Recognition of an HMA domain-containing protein by a nanobody

The target, an HMA domain-containing protein from Candidatus Marsarchaeota: MSPYYVGDLEMSVNKKVAIIKVRGMHCEGCAKSIENALRLLDGVSSASVEFNKRRAIVEYNPEITDVDKLRQAITDAGYDA

The starting nanobody: EVQLVESGGGLVQAGGSLRLFCAASGFIDDIVLTAWLRQAPGKRREWVAYINILGSTNYADSVRDRFTISRDNAKNTVSLQMNSLKPEDTAIYFCAAANPGDTYPYNDEDFFQHWGQGTQVTVSS

The two are predicted to dock like this:
């Protein structure tokens, strides 16, 4: 079994977390739909949408995607970001 | 203002265990990453473990498999369970937290905007 490792001290996974305000969510189903759309994007490793706080929290690789692309995905799903 | 207060430090024999706690208060909604760092006498401060707002964790290789970072959102507390302690783990342990910003994991202290005052851990042989 080959271990994935370039070096134990090399933190080679470039990740950022964005907090993105989301408007237009009217139910918990809306939040789940946005979560699913975000999780399907290249470069997104995790996403959670907090309906009550009207925001998406996204962990992503900035070499692959960026906050503008994350916002666009939310907009494409029918919500304002 | 974000405030971080560490507790749980003390003296323990090699092979023993301690659990550190970091209680956070203030405007904590935008804290995306909380970490433990440590500084041994005469050495540079080094990162130990982190946990992000989504629950993702990582550990320095020197503590991997011995330490566990976890978060209790109801108490706004991040903890570090330290097992199989060695004299080399002797240090002041700091809790630190970051708002959204640079790429992590991150070894530069400037990555973190909020710091606790530290709690001493001493591991005797």
């Amino acid at each position: 079994m080959s271990p994935y490792y370039v070096g134990d001290l090399e933190m080679s996974v470039n990740k950022k977390v964005a907090i993105i305000k989301v408007r237009g969510m009217h139910c918990e189903g809306c939040a789940k739909s946005i979560e699913n759309a975000l999780r399907l994007l290249d470069g997104v490793s995790s996403a959670s949408v907090e309906f009550n706080k009207r925001r998406a929290i996204v962990e992503y690789n900035p070499e692959i995607t960026d906050v503008d692309k994350l916002r666009q995905a939310i907009t494409d799903a029918g919500y304002d970001a | 203002e974000v405030q971080l207060v560490e507790s749980g430090g003390g003296l323990v024999q090699a092979g023993g265990s301690l659990r550190l706690f970091c209680a956070a208060s203030g405007f904590i909604d935008d804290i995306v990453l909380t970490a433990w760092l440590r500084q041994a006498p005469g050495k540079r401060r080094e990162w130990v473990a982190y946990i992000n707002i989504l629950g993702s964790t990582n550990y320095a290789d020197s503590v991997r498999d011995r330490f566990t970072i976890s978060r209790d959102n109801a108490k706004n507390t991040v903890s570090l369970q330290m097992n199989s302690l060695k004299p080399e783990d002797t240090a002041i342990y700091f809790c630190a937290a970051a708002n959204p910003g640079d790429t992590y994991p991150y070894n530069d202290e400037d990555f973190f905007q909020h710091w606790g005052q530290g709690t001493q851990v001493t591991v005797s042989s």

The starting site lies mainly on the target's strands. Binder Val32, Ile53, Leu54 and Pro100 cover a hydrophobic patch formed by target Val17, Ile19 and Ile57, while binder Asp29, Asp30 and Asn52 pair with target Lys53, Arg55 and Glu59, respectively. All structures and effects described here are computed, not measured. Numbering is sequential along each chain, and mutated residues always belong to the binder.

Trial 1 changes tyrosine 104 to alanine and asparagine 107 to glycine, at CDR3 positions without lasting target contacts. The pair leaves the predicted stability of the complex about unchanged. In a shifted pose, Gly107 only grazes target Leu9. The starting design remains the current lead.

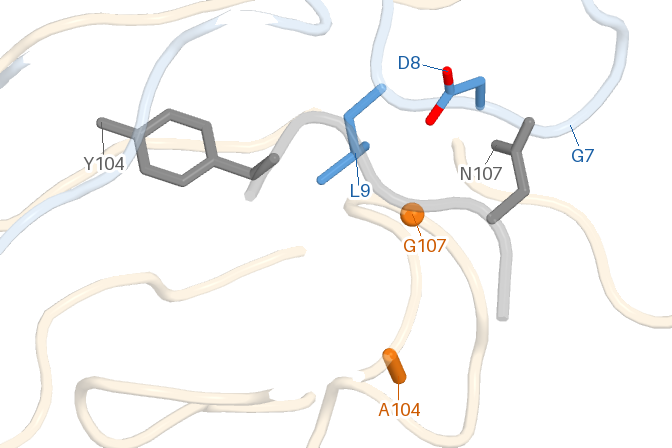
Tyrosine 104 to alanine and asparagine 107 to glycine near target Gly7, Asp8 and Leu9, with old side chains gray, new ones orange and target residues blue. Dashes in these pictures mark polar contacts in a single prediction; some don't hold up in repeat predictions, and the text doesn't count them.

Trial 2 changes isoleucine 28 to threonine and leucine 33 to glutamate in CDR1, and aspartate 102 to glycine in CDR3. Only Asp102 reaches the target, brushing its Lys16. Predicted affinity increases, making this the current lead. Glu33 rests on target Val17, and the Gly102 backbone hydrogen-bonds to target Lys16. Glycine's flexibility may help the loop settle, though its effect is not isolated.

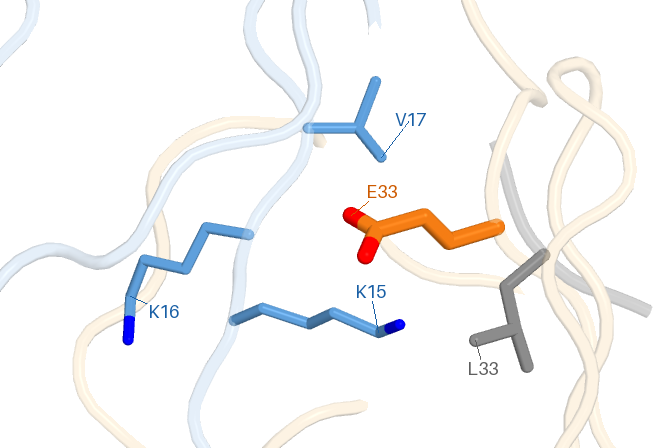
Leucine 33 to glutamate near target Lys15, Lys16 and Val17.

Trial 3 changes asparagine 52 to leucine, isoleucine 53 to methionine and threonine 103 to glutamine. In CDR2, Asn52 hydrogen-bonds to target Glu59 and Ile53 meets target Ile57; Thr103 skims target Lys16. Modelled binding gets much worse. Leu52 and Met53 touch more residues, but leucine cannot replace the amide's hydrogen bond, a plausible cost.

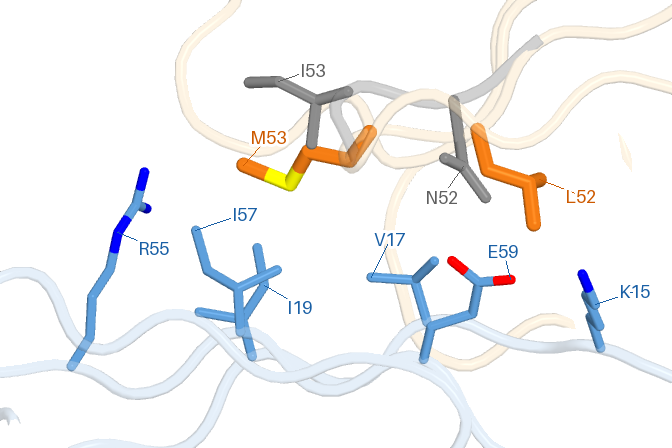
Asparagine 52 to leucine and isoleucine 53 to methionine near target Val17, Ile57 and Glu59.

Trial 4 changes valine 32 to tyrosine, isoleucine 53 to arginine, tyrosine 106 to phenylalanine and asparagine 107 to arginine. The first two cover the hydrophobic patch and the others target Val13, with Tyr106 also hydrogen-bonding to the backbone of target Ser12. The set greatly destabilizes the predicted complex, and no reliable pose emerges. Added bulk and charge may suit the patch poorly.

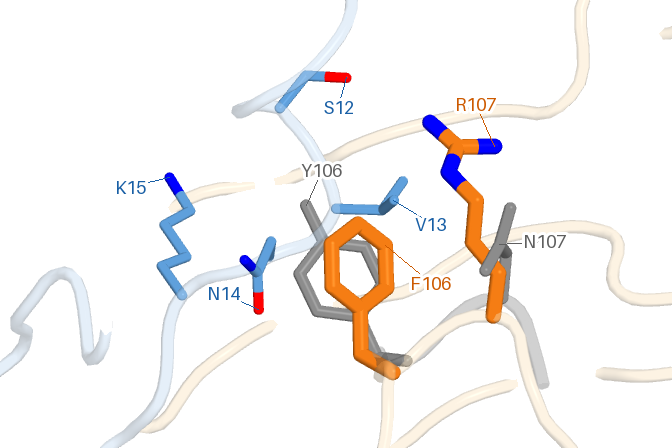
Tyrosine 106 to phenylalanine and asparagine 107 to arginine, overlaid on the earlier pose near target Ser12 and Val13.

Trial 5 changes aspartate 29 to leucine, glutamate 33 to aspartate and tyrosine 106 to leucine. The originals engage target Lys53, Val17 and Ser12, respectively. Expected affinity falls steeply, with no dependable placement. Leucines can supply neither the Asp29 salt bridge nor the tyrosine's hydrogen bond, which may matter.

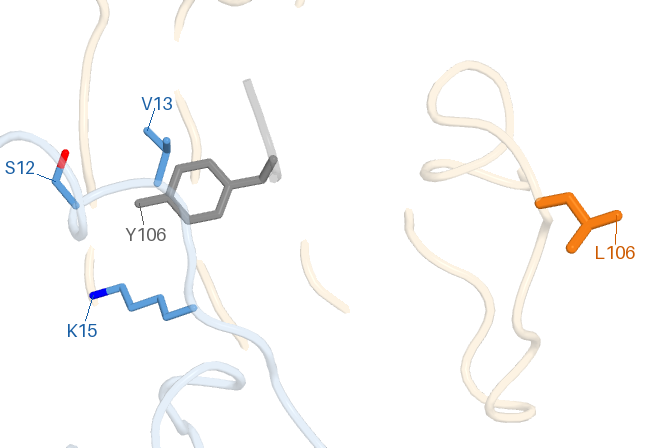
Tyrosine 106 to leucine, overlaid on the earlier pose near target Ser12 and Val13.

Trial 6 changes asparagine 58 to tryptophan and proline 105 to leucine. Asn58 in CDR2 hydrogen-bonds to target Ser12, and Pro105 lies against target Val13. Predicted binding gets much worse, and the pose is uncertain. Tryptophan may crowd a polar contact, while losing proline may loosen CDR3.

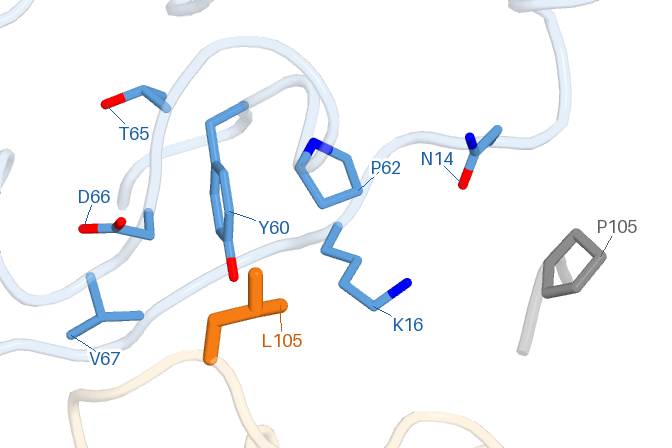
Proline 105 to leucine, overlaid on the earlier pose near target Asn14, Lys16 and Tyr60.

Trial 7 changes aspartate 29 to glycine, tyrosine 104 to glutamine and tyrosine 106 to isoleucine. Asp29 holds target Lys53 and Arg55, Tyr104 grazes target Lys16, and Tyr106 grips target Ser12 and Val13. The mutations strongly destabilize the modelled complex. Gly29 and Gln104 disengage and Ile106 makes only glancing contact, suggesting that both loops lose polar anchors.

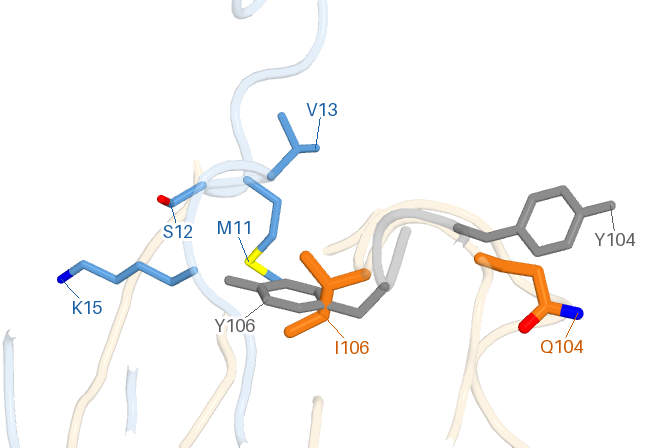
Tyrosine 104 to glutamine and tyrosine 106 to isoleucine near target Met11, Ser12 and Val13.

Trial 8 changes tyrosine 106 to leucine and asparagine 107 to isoleucine, both resting on target Val13. Computed affinity decreases sharply. Neither replacement keeps a steady contact, so hydrophobicity alone seems insufficient to hold this target loop.

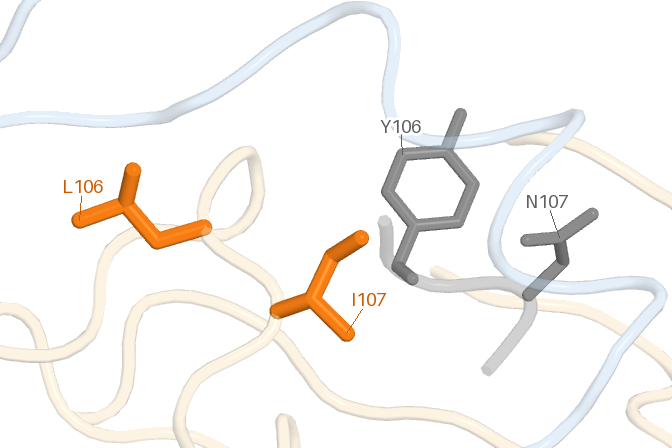
Tyrosine 106 to leucine and asparagine 107 to isoleucine, with the old binder overlaid on the new pose.

Trial 9 changes asparagine 58 to leucine and proline 105 to valine, replacing partners of target Ser12 and Val13. Binding is predicted to get far worse. Leu58 loses contact, Val105 brushes target Val6, and binder Tyr106 loses its hydrogen bonds, suggesting that these contacts depend on one another.

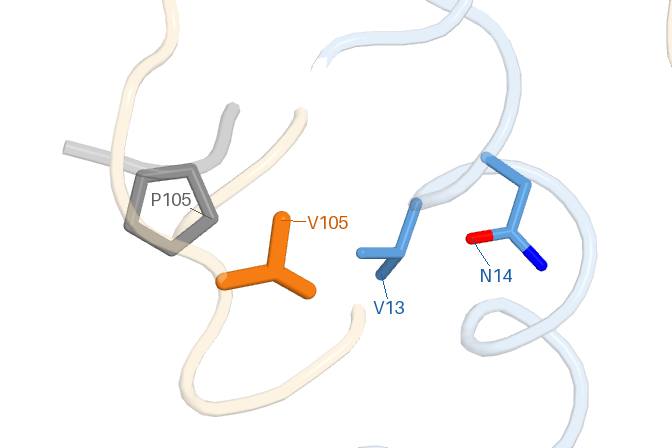
Proline 105 to valine near target Val13 and Asn14.

Trial 10 changes leucine 54 to asparagine and proline 100 to methionine. Leu54 spans target Ser46, Ser48 and Ile57 through Glu59, and Pro100 covers target Ile19. The pair greatly destabilizes the predicted complex, leaving no trustworthy pose. Lost nonpolar packing or loop rigidity could be responsible.

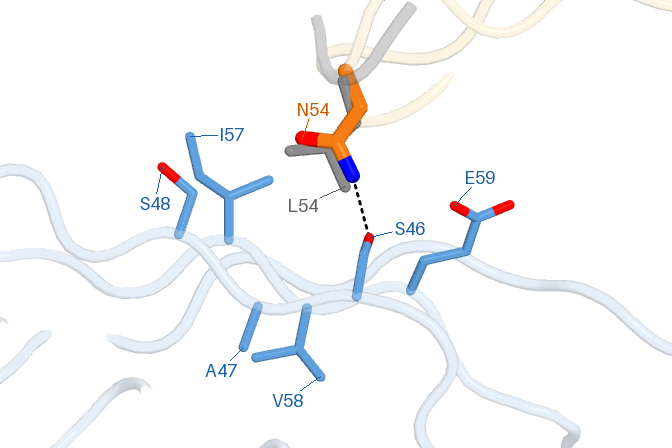
Leucine 54 to asparagine near target Ser46, Ile57 and Glu59.

Trial 11 changes aspartate 30 to glycine and asparagine 99 to aspartate. Asp30 leans on target Ile19, while Asn99 has no steady partner. Predicted affinity increases, and the variant becomes the current lead. Gly30 makes no lasting contact, Asp99 gains a backbone hydrogen bond to target Lys16, and binder Asp29 forms a salt bridge with target Arg55. Negative charge may be better placed near that lysine.

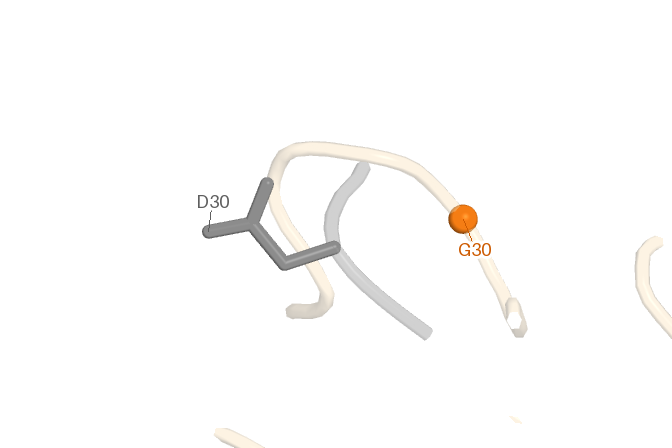
Aspartate 30 to glycine, with the old binder overlaid on the new pose.

Trial 12 changes threonine 34 to glycine, asparagine 58 to aspartate, glycine 101 to serine and aspartate 108 to serine. Asn58 now only skims target Ser12 and Val13, the Gly101 backbone bonds to target Lys16, and the others lack partners. Modelled binding gets better, and all four enter the current lead. In a shifted pose, Ser101 pairs backbone to backbone with target Val17 and Ile19 and hydrogen-bonds to target Tyr60. This strand-like pairing may outweigh the packing lost at target Val13, although no mutation is tested alone.

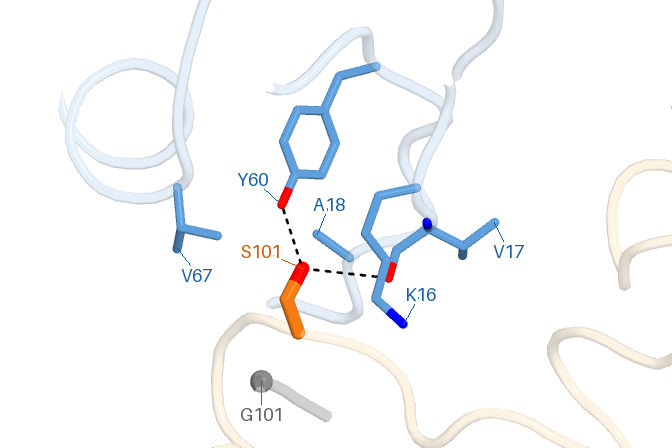
Glycine 101 to serine near target Lys16, Val17 and Tyr60.

Trial 13 changes serine 56 to leucine, serine 101 to tyrosine, tyrosine 104 to aspartate and tyrosine 106 to valine. Ser56 bonds to target Lys15 and Glu59, Ser101 holds the strand, Tyr104 is free, and Tyr106 now rests on target Lys16. The set severely destabilizes the computed complex, with no reliable pose. Larger residues probably cannot reproduce the serines' close hydrogen bonds.

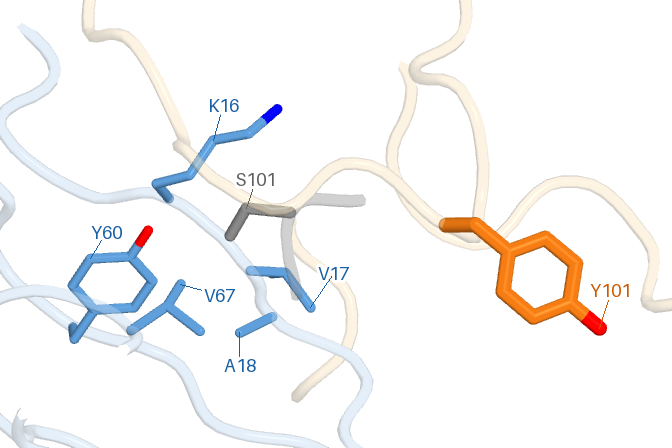
Serine 101 to tyrosine, overlaid on the earlier pose near target Val17 and Tyr60.

Trial 14 changes glutamate 33 to tyrosine, tyrosine 50 to aspartate and aspartate 110 to valine. Glu33 now forms a salt bridge with target Lys16, Tyr50 lies against target Lys15, and Asp110 grazes target Tyr5. Expected affinity drops greatly. Tyr33 retains only target Val17, Asp50 meets target Met11, and Val110 is unengaged. Losing both lysine contacts is a likely cause.

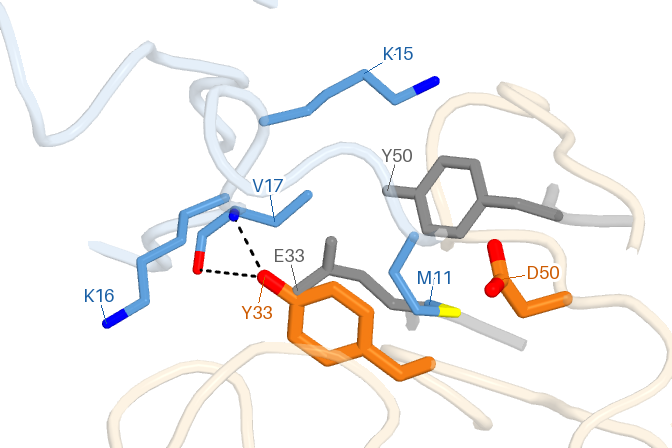
Glutamate 33 to tyrosine and tyrosine 50 to aspartate near target Met11, Lys15, Lys16 and Val17.

Trial 15 changes glutamate 33 to isoleucine, glycine 102 to serine and phenylalanine 112 to tyrosine. Glu33 pairs with target Lys16, the Gly102 backbone bonds to target Arg71, and Phe112 covers target Val6 and Met11. Predicted binding gets worse. Ile33 still meets target Val17, Ser102 bonds to target Lys16, and Tyr112 disengages. The missing salt bridge and nonpolar contacts may both count.

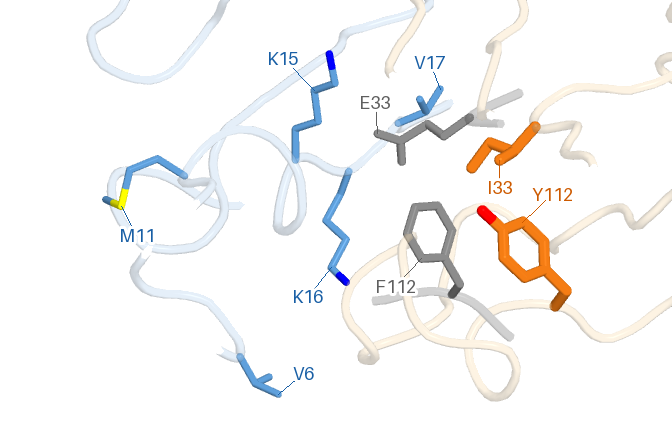
Glutamate 33 to isoleucine and phenylalanine 112 to tyrosine near target Val6, Met11, Lys16 and Val17.

Trial 16 changes isoleucine 53 to aspartate, glycine 102 to methionine, tyrosine 104 to glutamate and phenylalanine 111 to aspartate. Ile53 and Gly102 contact target Ile57 and Arg71, Tyr104 is free, and Phe111 nestles among target Tyr4, Met11 and Lys16. The mutations greatly destabilize the modelled complex, leaving its arrangement uncertain. Carboxylates at nonpolar contacts are probably costly to bury.

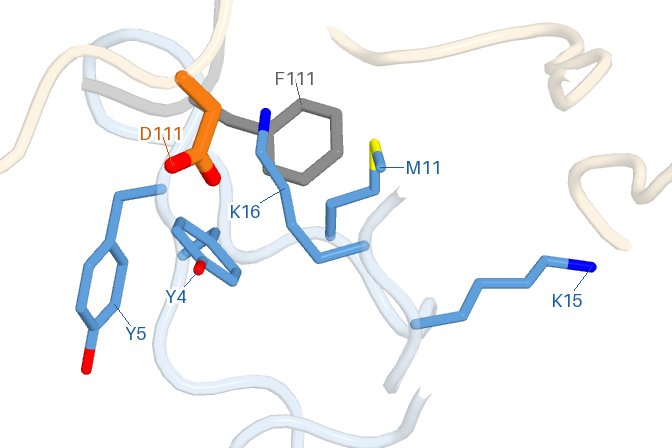
Phenylalanine 111 to aspartate, overlaid on the earlier pose near target Tyr4, Met11 and Lys16.

Trial 17 changes glutamate 33 to proline, asparagine 52 to phenylalanine, serine 101 to threonine and phenylalanine 111 to tyrosine. Their respective target partners include Lys16, Glu59, Tyr60 and Met11. Computed affinity decreases steeply, without a dependable pose. The first two mutations remove polar groups, so the milder two cannot be judged separately.

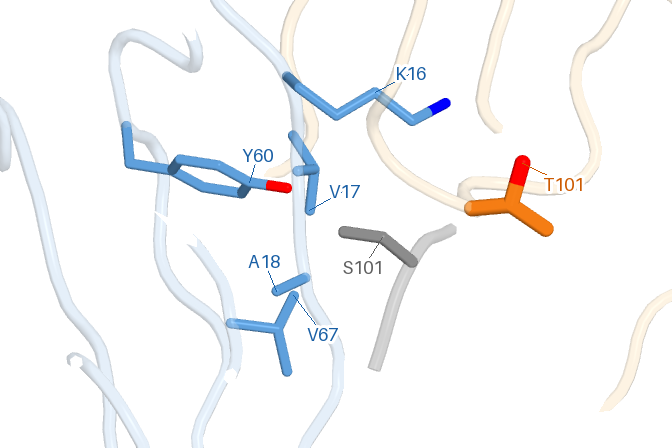
Serine 101 to threonine, overlaid on the earlier pose near target Val17 and Tyr60.

Trial 18 changes threonine 57 to tryptophan and alanine 98 to tyrosine, at positions lightly touching target Lys15 and Lys16. Predicted binding gets much worse. Trp57 finds no partner, and although Tyr98 presses on target Lys16, binder Asp99 and Ser101 lose hydrogen bonds. The ring may wedge CDR3 away from the strand.

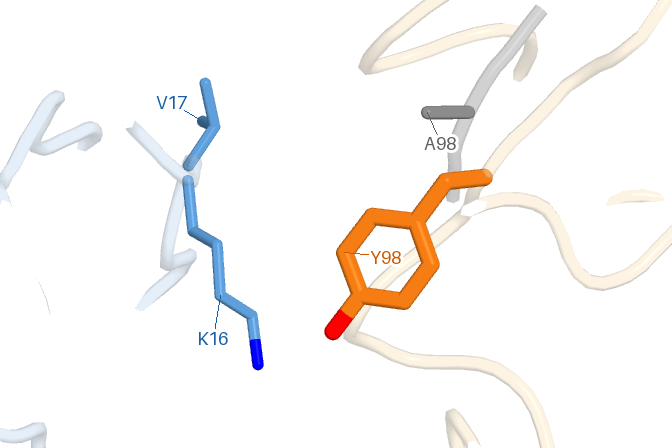
Alanine 98 to tyrosine near target Lys16 and Val17.

Trial 19 changes aspartate 99 to asparagine and serine 101 to glycine, restoring the starting residues at positions bonded to target Lys16, Val17, Ile19 and Tyr60. The reversal destabilizes the predicted complex. Asn99 loses contact, Gly101 merely grazes target Val17, and binder Glu33 loses its salt bridge. Together, aspartate and serine appear to support the wider interface.

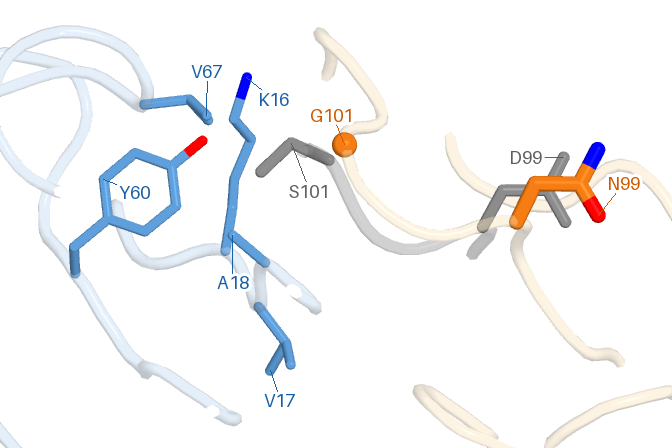
Aspartate 99 to asparagine and serine 101 to glycine near target Lys16, Val17 and Tyr60.

The best design carries the mutations of trials 2, 11 and 12 and is predicted to bind far better than the start, with a confidently modelled interface: EVQLVESGGGLVQAGGSLRLFCAASGFTDGIVEGAWLRQAPGKRREWVAYINILGSTDYADSVRDRFTISRDNAKNTVSLQMNSLKPEDTAIYFCAAADPSGTYPYNSEDFFQHWGQGTQVTVSS

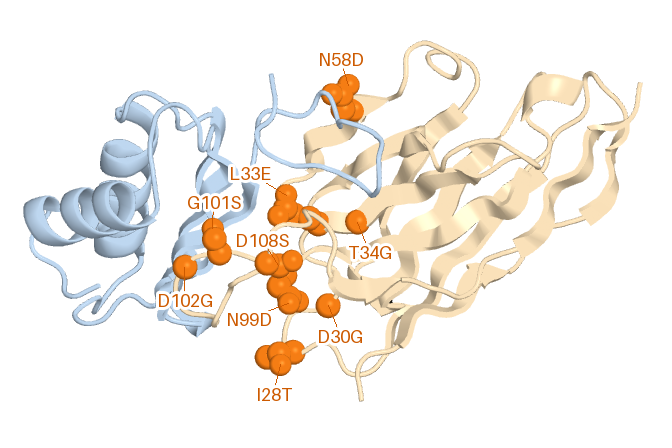
The final complex, with the target pale blue, the binder pale orange and side chains that differ from the start as orange spheres.

The predictions favor a binder that runs CDR3 along the target strand from Lys16 to Ile19, using Asp99, a small hydroxyl-bearing Ser101 and the backbone of Thr103. They favor glutamate at binder position 33 for target Lys16, and small polar residues at binder positions 52 and 56 for target Glu59. Nonpolar binder Val32, Ile53, Leu54 and Pro100 cover the hydrophobic patch, binder Tyr50 and Tyr106 lie against target Lys15 and Lys16, and binder Phe111 and Phe112 cover target Tyr4, Val6 and Met11. Disfavored designs put charge on the nonpolar contacts, add bulk near the paired strand, trade hydrogen-bonding groups for hydrocarbon or replace binder Tyr106. Because every trial combines mutations, each single-position preference remains an inference.